# Refining an antibody against a CGNR zinc finger protein

The target was a zinc finger CGNR domain-containing protein from Actinomycetes.

Target sequence: MTPPVDWPGLADEELLVAVANTAHGERDEFADAGSVRAWWRSVGPPLPARRGRSAPDDGVAMLRDLRAVIRRLALRNNGIEAHPGQASDLDTLTLRLDLRATPTLRADPSGDLARDIGAATVAALLRAMARPGWPRVKACRGDDCRWVYVDQSRNTSRRWCDMANCGNRAKIATFRARHQPAR

Starting antibody Fv, numbered sequentially along each chain: VH: QVQLVQSGAEVKKPGASVKVSCKASGYSVLFNGISWVRQAPGQGIEWMGWIDPLINKPNYAQKVQGRVTMTTDRSTSTAYMDLRSLRSDDTAVYYCARNGSLYYISDDGDYPMDVWGQGTTVTVSS VL: DVVMTQSPLSLPVTLGQPASISCRSSQSLVSGEGDTDLNWFQQRPGQSPRRLIYKASNRSSGVPDRFSGSGSGTDFTLKISRVEAEDVGFYYCMQDFFSPSTFGGGTKVEIK

Modelled complex:
């Protein structure tokens, strides 16, 4: 019998990549609680049926701040230091010990979706940062791009995401002027 | 191993809609884009667009902008292309194809359209 | 949009002889990482397309070594060193550097 996969059923780096890329251009999946829920429906495990009205979801601001932390750390892995911003109430997220197999930390369920995602993401970040593969989790060096990716090149040498001319925009300003995003 | 299996052939009247499915197996669908192309009878290949499932962001060719919706469903590992307001010149074989991941980037970089579905024939006639 | 121009449009070949297909891009396809985002696809009669070559010169898995790609910038070539009967079909180049991705018009390879 295969052991069950713990919530949210994503590998640590997969969860970090998913959370880190929730804003690009004008879109922000962390704009409000409804947007978070819609996003999680597409990338996470099935949501339980909603019951009654819940309190306002202030965990959404914590998710935006956590995204910024992941992007900063990933950018540092790509050779660019950035000063830490102000963390909001991220230190109010709770984790619990999981001693069922190899000891680790897991999210302490709160019942609020955004906070539960945040706690799972912090646990994933701590585990990922402790592994030899952590330096492969990078943010794109482009000034207006902080796309987070996993560098699987043999010598860990990818400096830009492979999004539509991102590397050329960083090197050649005149190439940027030749193509306007129409999309 | 890695496989894309599309829904069956469709016959439609002008003005109707068609929704083609593309079920993926053998890999995680979240981190690879899916492109959609079509090939009218006796014609070359026309790109219709692609979707990034991680950010739920489609990118459509201008010719079909406004008539097409591309979506994914991670729970069933299935991509969908919904083309509305069908015209006779939409008669074609429609293909899905897997793009390389923009999130797990190897030495070879992006692998556009490395695995193709078998095609879905859509016929639009009165 | 980037225009991809293939020549010839029709290529009758003799079995066992070499064949060569040209593809020209209206714009340079060299990426910021130095890669060239030019691909070649084969479509045998009645089948879906199959990628032969990616990044101008790399063979996809399972593609025989008689197929080779070359070129950079704007001018690209697909070569078949010894044409076999199974090589009959259409061949398309495709760029994936500029959005939207664009295909060449295709080259029909047929046996004399």
């Amino acid at each position: 019998m295969t052991p069950p996969v713990d919530w949210p059923g994503l590998a640590d780096e997969e969860l970090l990549v998913a959370v880190a890329n929730t804003a690009h251009g004008e879109r922000d999946e962390f704009a409000d609680a409804g947007s978070v829920r819609a996003w999680w429906r597409s990338v996470g495990p099935p949501l339980p049926a909603r019951r009654g009205r819940s309190a306002p979801d202030d965990g959404v601001a914590m998710l935006r701040d956590l995204r910024a932390v992941i992007r900063r750390l990933a950018l540092r892995n790509n050779g660019i230091e950035a000063h830490p911003g102000q963390a909001s109430d991220l230190d109010t997220l709770t984790l619990r010990l999981d001693l069922r197999a190899t000891p680790t930390l897991r999210a302490d369920p709160s019942g609020d979706l955004a906070r539960d995602i945040g706690a799972a993401t912090v646990a994933a970040l701590l585990r990922a940062m402790a592994r030899p593969g952590w330096p492969r989790v990078k943010a794109c060096r482009g000034d207006d791009c902080r796309w987070v990716y996993v560098d699987q090149s043999r010598n860990t040498s990818r400096r830009w995401c492979d999004m539509a001319n991102c590397g050329n925009r960083a090197k050649i300003a005149t190439f940027r002027a030749r193509h306007q995003p129409a999309r | 191993q890695v496989q894309l299996v599309q829904s069956g052939a469709e016959v439609k009247k002008p003005g109707a809609s068609v929704k083609v499915s593309c079920k993926a197996s053998g890999y995680s669908v979240l981190f690879n884009g899916i492109s959609w192309v079509r090939q009218a009878p006796g014609q070359g290949i026309e790109w219709m667009g692609w979707i990034d499932p991680l950010i739920n962001k489609p990118n459509y060719a201008q010719k079909v902008q406004g008539r097409v919706t591309m979506t994914t469903d991670r729970s069933t590992s299935t991509a969908y292309m919904d083309l509305r307001s069908l015209r006779s010149d939409d008669t074609a074989v429609y293909y899905c194809a897997r793009n390389g991941s923009l999130y797990y980037i190897s030495d070879d970089g992006d692998y556009p359209m490395d695995v193709w579905g078998q095609g879905t024939t859509v016929t639009v006639s009165s | 949009d980037v225009v991809m121009t293939q020549s010839p449009l029709s290529l009758p070949v003799t079995l066992g002889q070499p064949a060569s297909i040209s593809c020209r891009s209206s714009q340079s396809l060299v990426s910021g990482e130095g890669d060239t985002d030019l691909n070649w696809f084969q479509q045998r009669p009645g089948q879906s397309p199959r990628r032969l070559i990616y990044k101008a010169s790399n063979r996809s898995s399972g593609v025989p070594d008689r197929f080779s790609g070359s070129g950079s910038g704007t001018d690209f070539t697909l070569k078949i060193s010894r044409v076999e009967a199974e090589d009959v079909g259409f061949y398309y180049c495709m760029q994936d550097f500029f959005s939207p991705s664009t295909f060449g018009g295709g080259t029909k390879v047929e046996i004399k």

All structures and binding changes here are a computational model's predictions, not experimental observations.

## Mutant 1

With heavy Phe31Tyr + Leu54Ile + Ser106Ile + Gly109Ser, the antibody was predicted to bind far worse than the starting baseline. Heavy Phe31 had rested against target Glu14 and Val17, and heavy Leu54 against target Ala18. The two small CDR-H3 residues had skirted target Arg158. Added bulk may have crowded these sites, but no reliable pose emerged to show it.

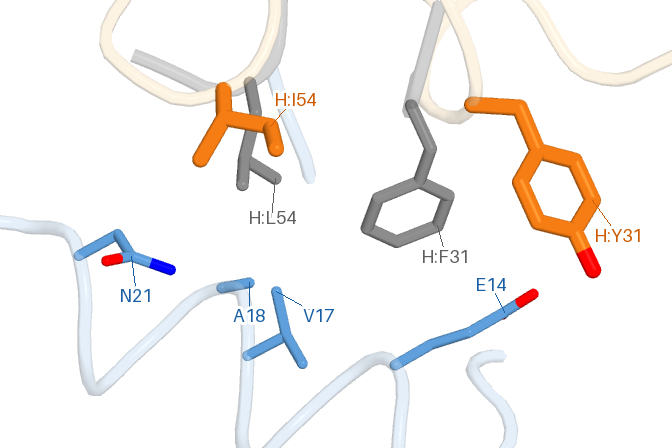
Heavy Phe31Tyr + Leu54Ile on the baseline pose near target Glu14, Val17 and Ala18, with old side chains gray, new ones orange and target residues blue. Only one of the repeated predictions is pictured each time, with dashes for its possible hydrogen bonds; the text counts only contacts that most of the models share.

## Mutant 2

Heavy Leu30Asp + Leu54Val + Asn56Phe with light Ser99His made predicted binding deteriorate sharply. Heavy Leu30 and Leu54 had covered target Val43 and Ala18. Charging one and shortening the other plausibly weakened this hydrophobic contact, although the mutant could not be placed with confidence.

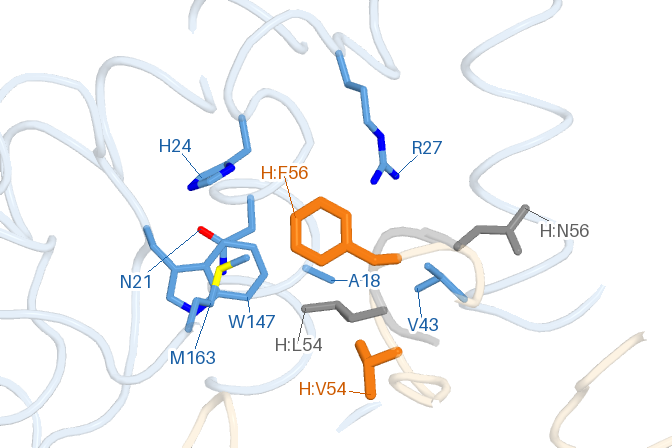
Heavy Leu54Val + Asn56Phe near target Ala18, Arg27 and Val43.

## Mutant 3

Heavy Phe31Asn + Asn56Lys + Gly109Trp with light Phe98His strongly disfavored binding in the model. Asparagine removed the ring that had met target Val17, and tryptophan added bulk where glycine had grazed target Arg158 and Asp162. Without a dependable pose, both remained only possible causes.

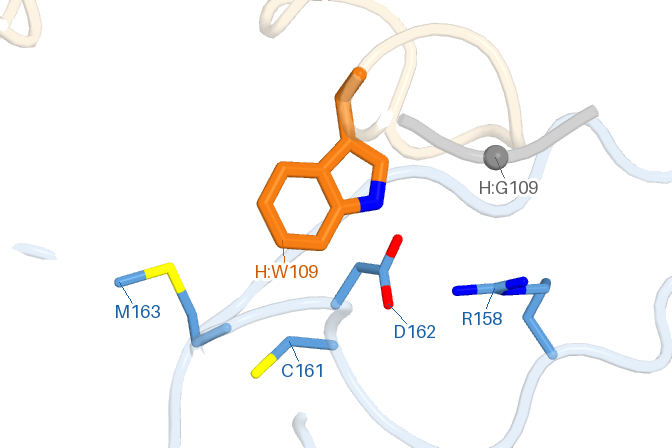
Heavy Gly109Trp on the baseline pose, beside target Arg158 and Asp162.

## Mutant 4

After heavy Asp52Ala + Ile105Pro with light Phe97Val + Phe98Gln, computed binding moved steeply downward. Heavy Ile105 in CDR-H3 had formed backbone hydrogen bonds with target Val150 and Gln152. Proline, which lacks an amide hydrogen, kept only the Gln152 bond and lost packing against target Cys161 and Asp162.

The antibody also shifted, and heavy Leu30 and Arg74 stopped packing against target Val43. These losses may together have outweighed gains such as light Gln98 meeting target Asn165.

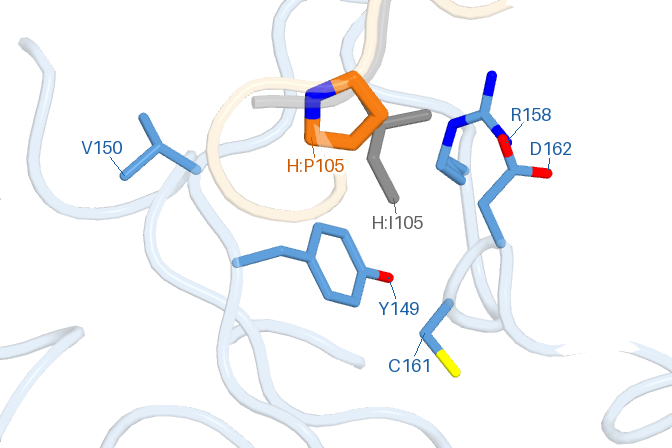
Heavy Ile105Pro near target Tyr149, Val150 and Arg158.

## Mutant 5

The mutant carrying heavy Ser28Arg + Tyr104Phe with light Gly32Ile was expected to bind more tightly than the baseline. Heavy Arg28 in CDR-H1 formed a salt bridge with target Glu14, where serine had made no lasting contact. Heavy Phe104, lacking tyrosine's hydroxyl, kept target Val150 and Gln152 and also reached Glu13 and Glu14. Light Ile32 in CDR-L1 gained packing against target Trp160 and Lys171.

The pose moved, and any of these additions could have helped. All three replacements entered the baseline.

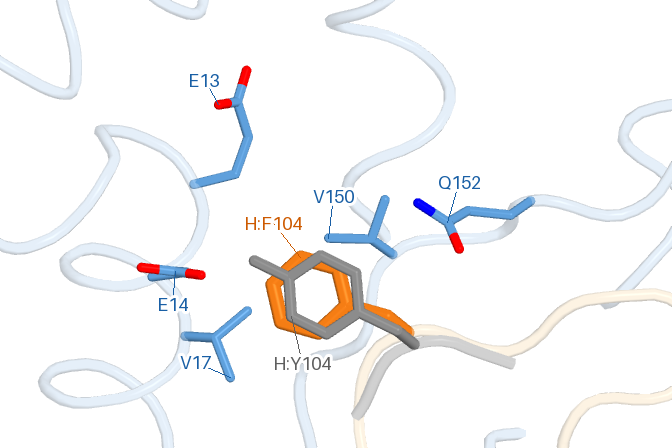
Heavy Tyr104Phe among target Glu13, Glu14, Val150 and Gln152.

## Mutant 6

Heavy Leu54Lys + Tyr103Asn with light Ile32Met + Phe98Leu left predicted potency about equal to the baseline's. Heavy Asn103 gave up the ring's packing against target Asn21, Trp147 and Met163, but hydrogen-bonded to Trp147 and preserved the backbone bond to Val150. In a shifted pose, heavy Lys54 traded target Ala18 for contacts including a salt bridge with Asp162, while light Met32 stayed against target Trp160. Gains and losses seemed to cancel, and the baseline stood.

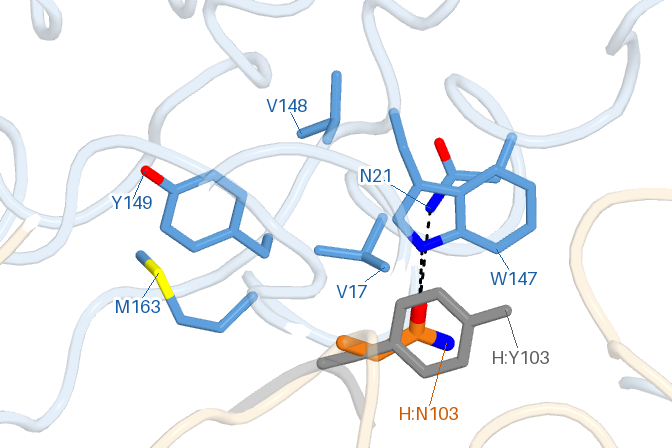
Heavy Tyr103Asn near target Val17, Asn21 and Trp147.

## Mutant 7

As for heavy Tyr103Thr with light Glu33Gly + Ser99Phe, the antibody ended up binding worse in the model. Heavy Thr103 kept target Val17, Trp147 and the Val150 backbone bond, but lost Asn21 and Met163. Light Gly33 surrendered glutamate's hydrogen bond to the target Arg159 backbone and most of its contact with Trp160. Light Phe99 found no steady partner. Since the previous mutant had tolerated a small residue at heavy 103, the loss at light 33 may have mattered.

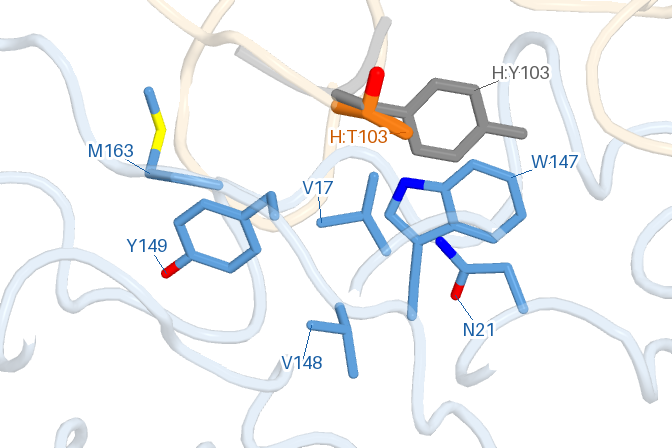
Heavy Tyr103Thr near target Val17, Trp147 and Met163.

## Mutant 8

Under heavy Arg28Ser + Ile55Asn + Ile105Pro with light Ile32Leu, predicted binding held roughly steady. The salt bridge to target Glu14 vanished, and proline again lost the bond to target Val150. However, heavy Asn55 bonded to the target Asn21 backbone, light Leu32 still covered target Trp160, and light Asp37 and Phe97 engaged target Arg169.

These contacts may have compensated, so proline alone was not a sufficient explanation for mutant 4. Nothing was carried forward.

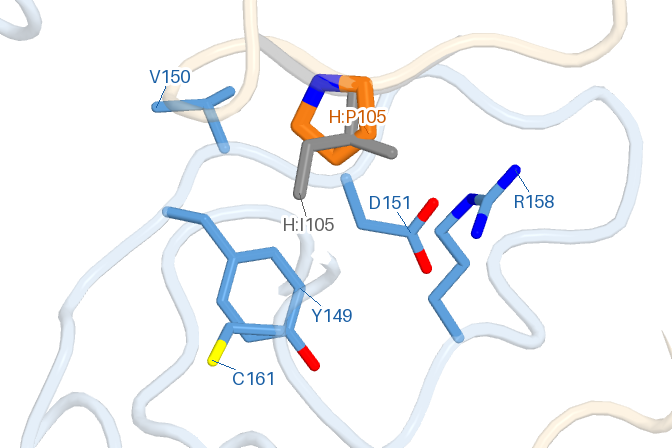
Heavy Ile105Pro beside target Tyr149, Val150 and Cys161.

## Mutant 9

Heavy Ile55Asn + Lys57Tyr with light Ser31Asp + Glu33Asn favored predicted binding. In CDR-H2, heavy Tyr57 lay against target Arg27, which lysine had not engaged. A neutral ring plausibly suited this positive neighbor better. Heavy Asn55 gave up packing on target His24 and Trp147, but as the pose shifted, heavy Leu102 took up Trp147.

Light Asp31 reached target Met163. Light Asn33 packed against target Arg158 and Trp160, its hydrogen bond moving from the Arg159 backbone to that of Trp160. All four replacements joined the baseline, with their separate contributions unresolved.

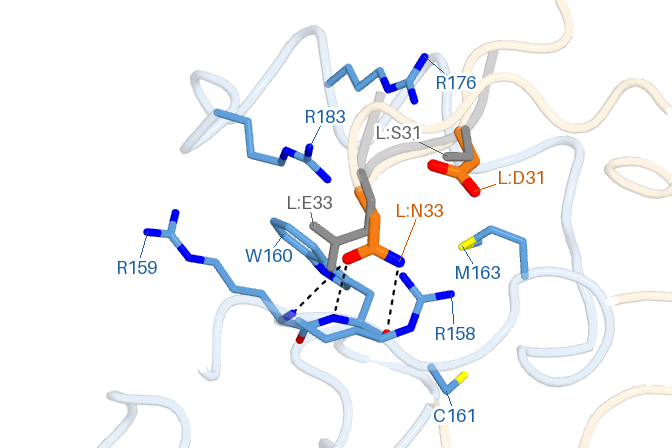
Light Glu33Asn + Ser31Asp near target Arg158, Trp160 and Met163.

## Mutant 10

Following heavy Leu30Lys + Tyr57Gly with light Asp31Tyr + Gly34Arg, modelled binding fell far below the baseline. Glycine removed the ring that had met target Arg27, and light 31 grew bulkier beside target Met163. Light Arg34 added positive charge to a loop facing a basic stretch of the target. Repulsion was conceivable, but no trustworthy pose was available to test the idea.

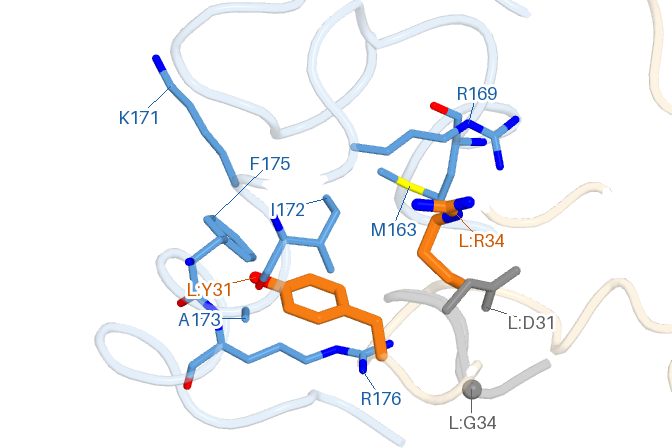
Light Asp31Tyr + Gly34Arg on the baseline pose, near target Met163, Arg169 and Lys171.

## Mutant 11

The heavy Leu54Tyr + Tyr57Leu + Ile105Trp mutant was expected to bind much less tightly. Heavy Tyr54 hydrogen-bonded to target Ala18 and Trp39 but left Val43, and heavy Leu57 lost target Arg27. Heavy Trp105 kept both backbone bonds yet no longer packed against target Tyr149.

The antibody moved, breaking the salt bridge to target Glu14 and the contacts between heavy Leu102 and target Trp147. The larger rings may have forced this rearrangement.

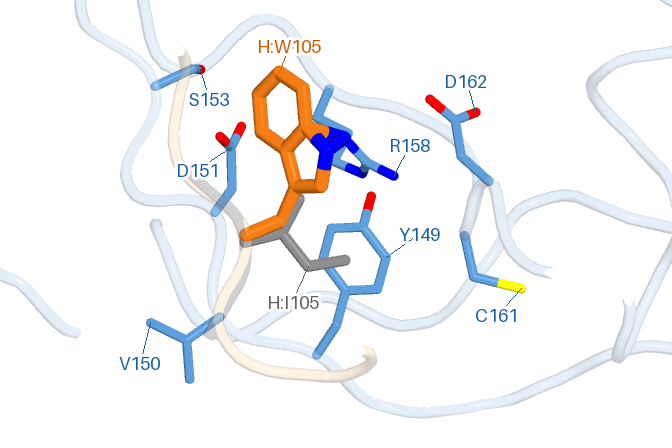
Heavy Ile105Trp near target Tyr149, Ser153 and Arg158.

## Mutant 12

Heavy Asp110Asn with light Asp96Asn + Phe98His + Ser101Tyr made the antibody a more potent binder in the model. Light Tyr101 in CDR-L3 reached target Ala164, which serine had not. Heavy Asn110 and light Asn96 only brushed target Asp162 and Ala164, but removing their negative charges may have eased the approach to Asp162. Light His98 made no stable contact.

Elsewhere, heavy Asn55 and Arg74 gained packing against target Arg27 and Ser42, respectively. The whole set became the baseline.

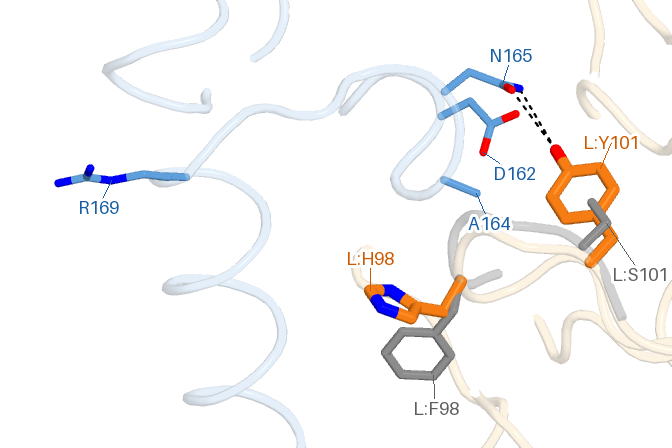
Light Phe98His + Ser101Tyr near target Asp162, Ala164 and Arg169.

## Mutant 13

With heavy Phe31Leu + Pro53Ile and light Ile32Arg, the antibody was predicted to bind about as well as before. Heavy Leu31 kept target Glu14 but lost Val17, and heavy Ile53 had no steady partner. Light Arg32 still lay against target Trp160, suggesting that a long side chain could serve there even when charged. As the pose shifted, heavy Asn55 exchanged target Arg27 for a hydrogen bond to Trp39. The baseline was retained.

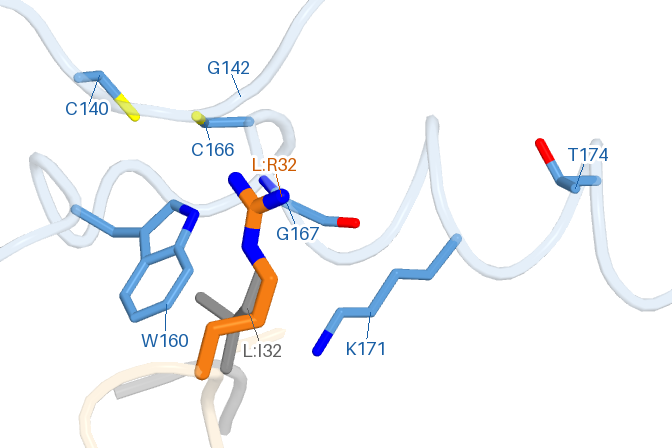
Light Ile32Arg near target Trp160 and Lys171.

## Mutant 14

On introducing heavy Arg28Asn + Phe31Val + Leu102Ile with light Val30Leu, computed binding deteriorated. Heavy Asn28 reduced the salt bridge with target Glu14 to a hydrogen bond. Heavy Val31 lost target Val17, as did the unchanged heavy Phe104. Heavy Ile102 held target Trp147 and Asn165 but not Asp162, and light Leu30 lost a faint contact with target Phe175. Earlier mutants had tolerated losing either the salt bridge or Val17, so the losses probably added up.

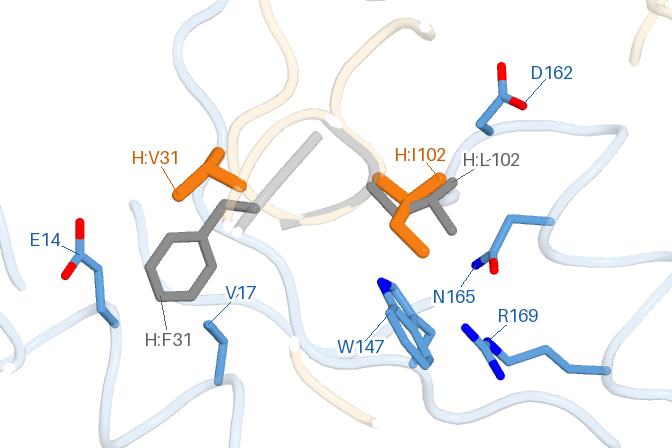
Heavy Leu102Ile + Phe31Val near target Glu14, Val17, Trp147 and Asp162.

## Mutant 15

Heavy Pro53Phe + Asn110Gly with light Ile32Gly + His98Gln disfavored predicted binding. Light Gly32 scarcely reached target Trp160, which isoleucine had covered, and the other three new residues made no lasting contact. In the altered pose, heavy Arg74 lost its hydrogen bonds to the backbone of target Val43 and Gly44. Either loss could have contributed.

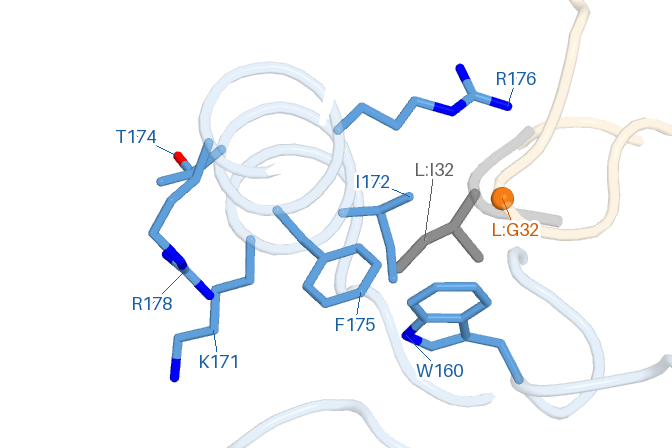
Light Ile32Gly near target Trp160 and Lys171.

## What the target wants from a binder

Mutant 12 was the best design, predicted to bind far better than the start through a confidently modelled interface. It combined heavy Ser28Arg + Ile55Asn + Lys57Tyr + Tyr104Phe + Asp110Asn with light Ser31Asp + Gly32Ile + Glu33Asn + Asp96Asn + Phe98His + Ser101Tyr.

Final sequence: VH: QVQLVQSGAEVKKPGASVKVSCKASGYRVLFNGISWVRQAPGQGIEWMGWIDPLNNYPNYAQKVQGRVTMTTDRSTSTAYMDLRSLRSDDTAVYYCARNGSLYFISDDGNYPMDVWGQGTTVTVSS VL: DVVMTQSPLSLPVTLGQPASISCRSSQSLVDINGDTDLNWFQQRPGQSPRRLIYKASNRSSGVPDRFSGSGSGTDFTLKISRVEAEDVGFYYCMQNFHSPYTFGGGTKVEIK

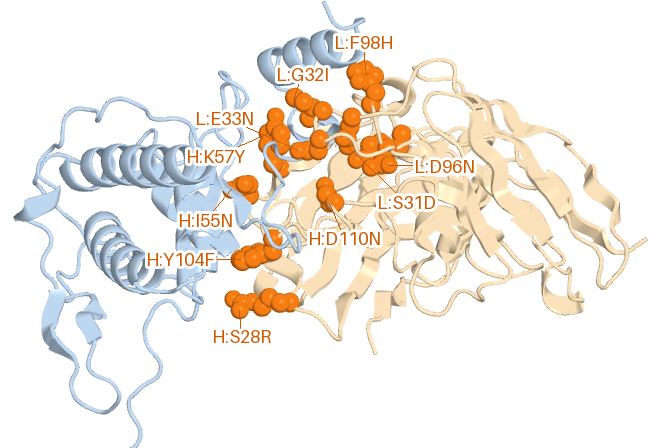
The final complex, with the target pale blue, the antibody pale orange and side chains that differ from the start as orange spheres.

The predictions favored a hydrophobic CDR-H3 core of heavy Leu102, Tyr103, Phe104 and Ile105. It covered target Val17, Trp147 and Tyr149, and made backbone hydrogen bonds with Trp147, Val150 and Gln152. Around it, they favored positive heavy Arg28 opposite target Glu14, hydrophobic heavy Phe31 and Leu54 over target Val17 and Ala18, and aromatic heavy Tyr57 against target Arg27. Heavy framework Arg74 bonded to the backbone of target Val43 and Gly44.

On the light chain, they favored a substantial side chain at 32 against target Trp160, and Asn33 bonding to the neighboring target backbone. Light Asp35 paired with target Arg158, and aromatic light Phe97 and Tyr101 covered target Met163 and Ala164.

Because replacements always came in groups, the cautions are tentative. The predictions leaned against charge at heavy 30, small residues at heavy 31, large rings at heavy 54, 105 and 109, and glycine at light 32 or 33.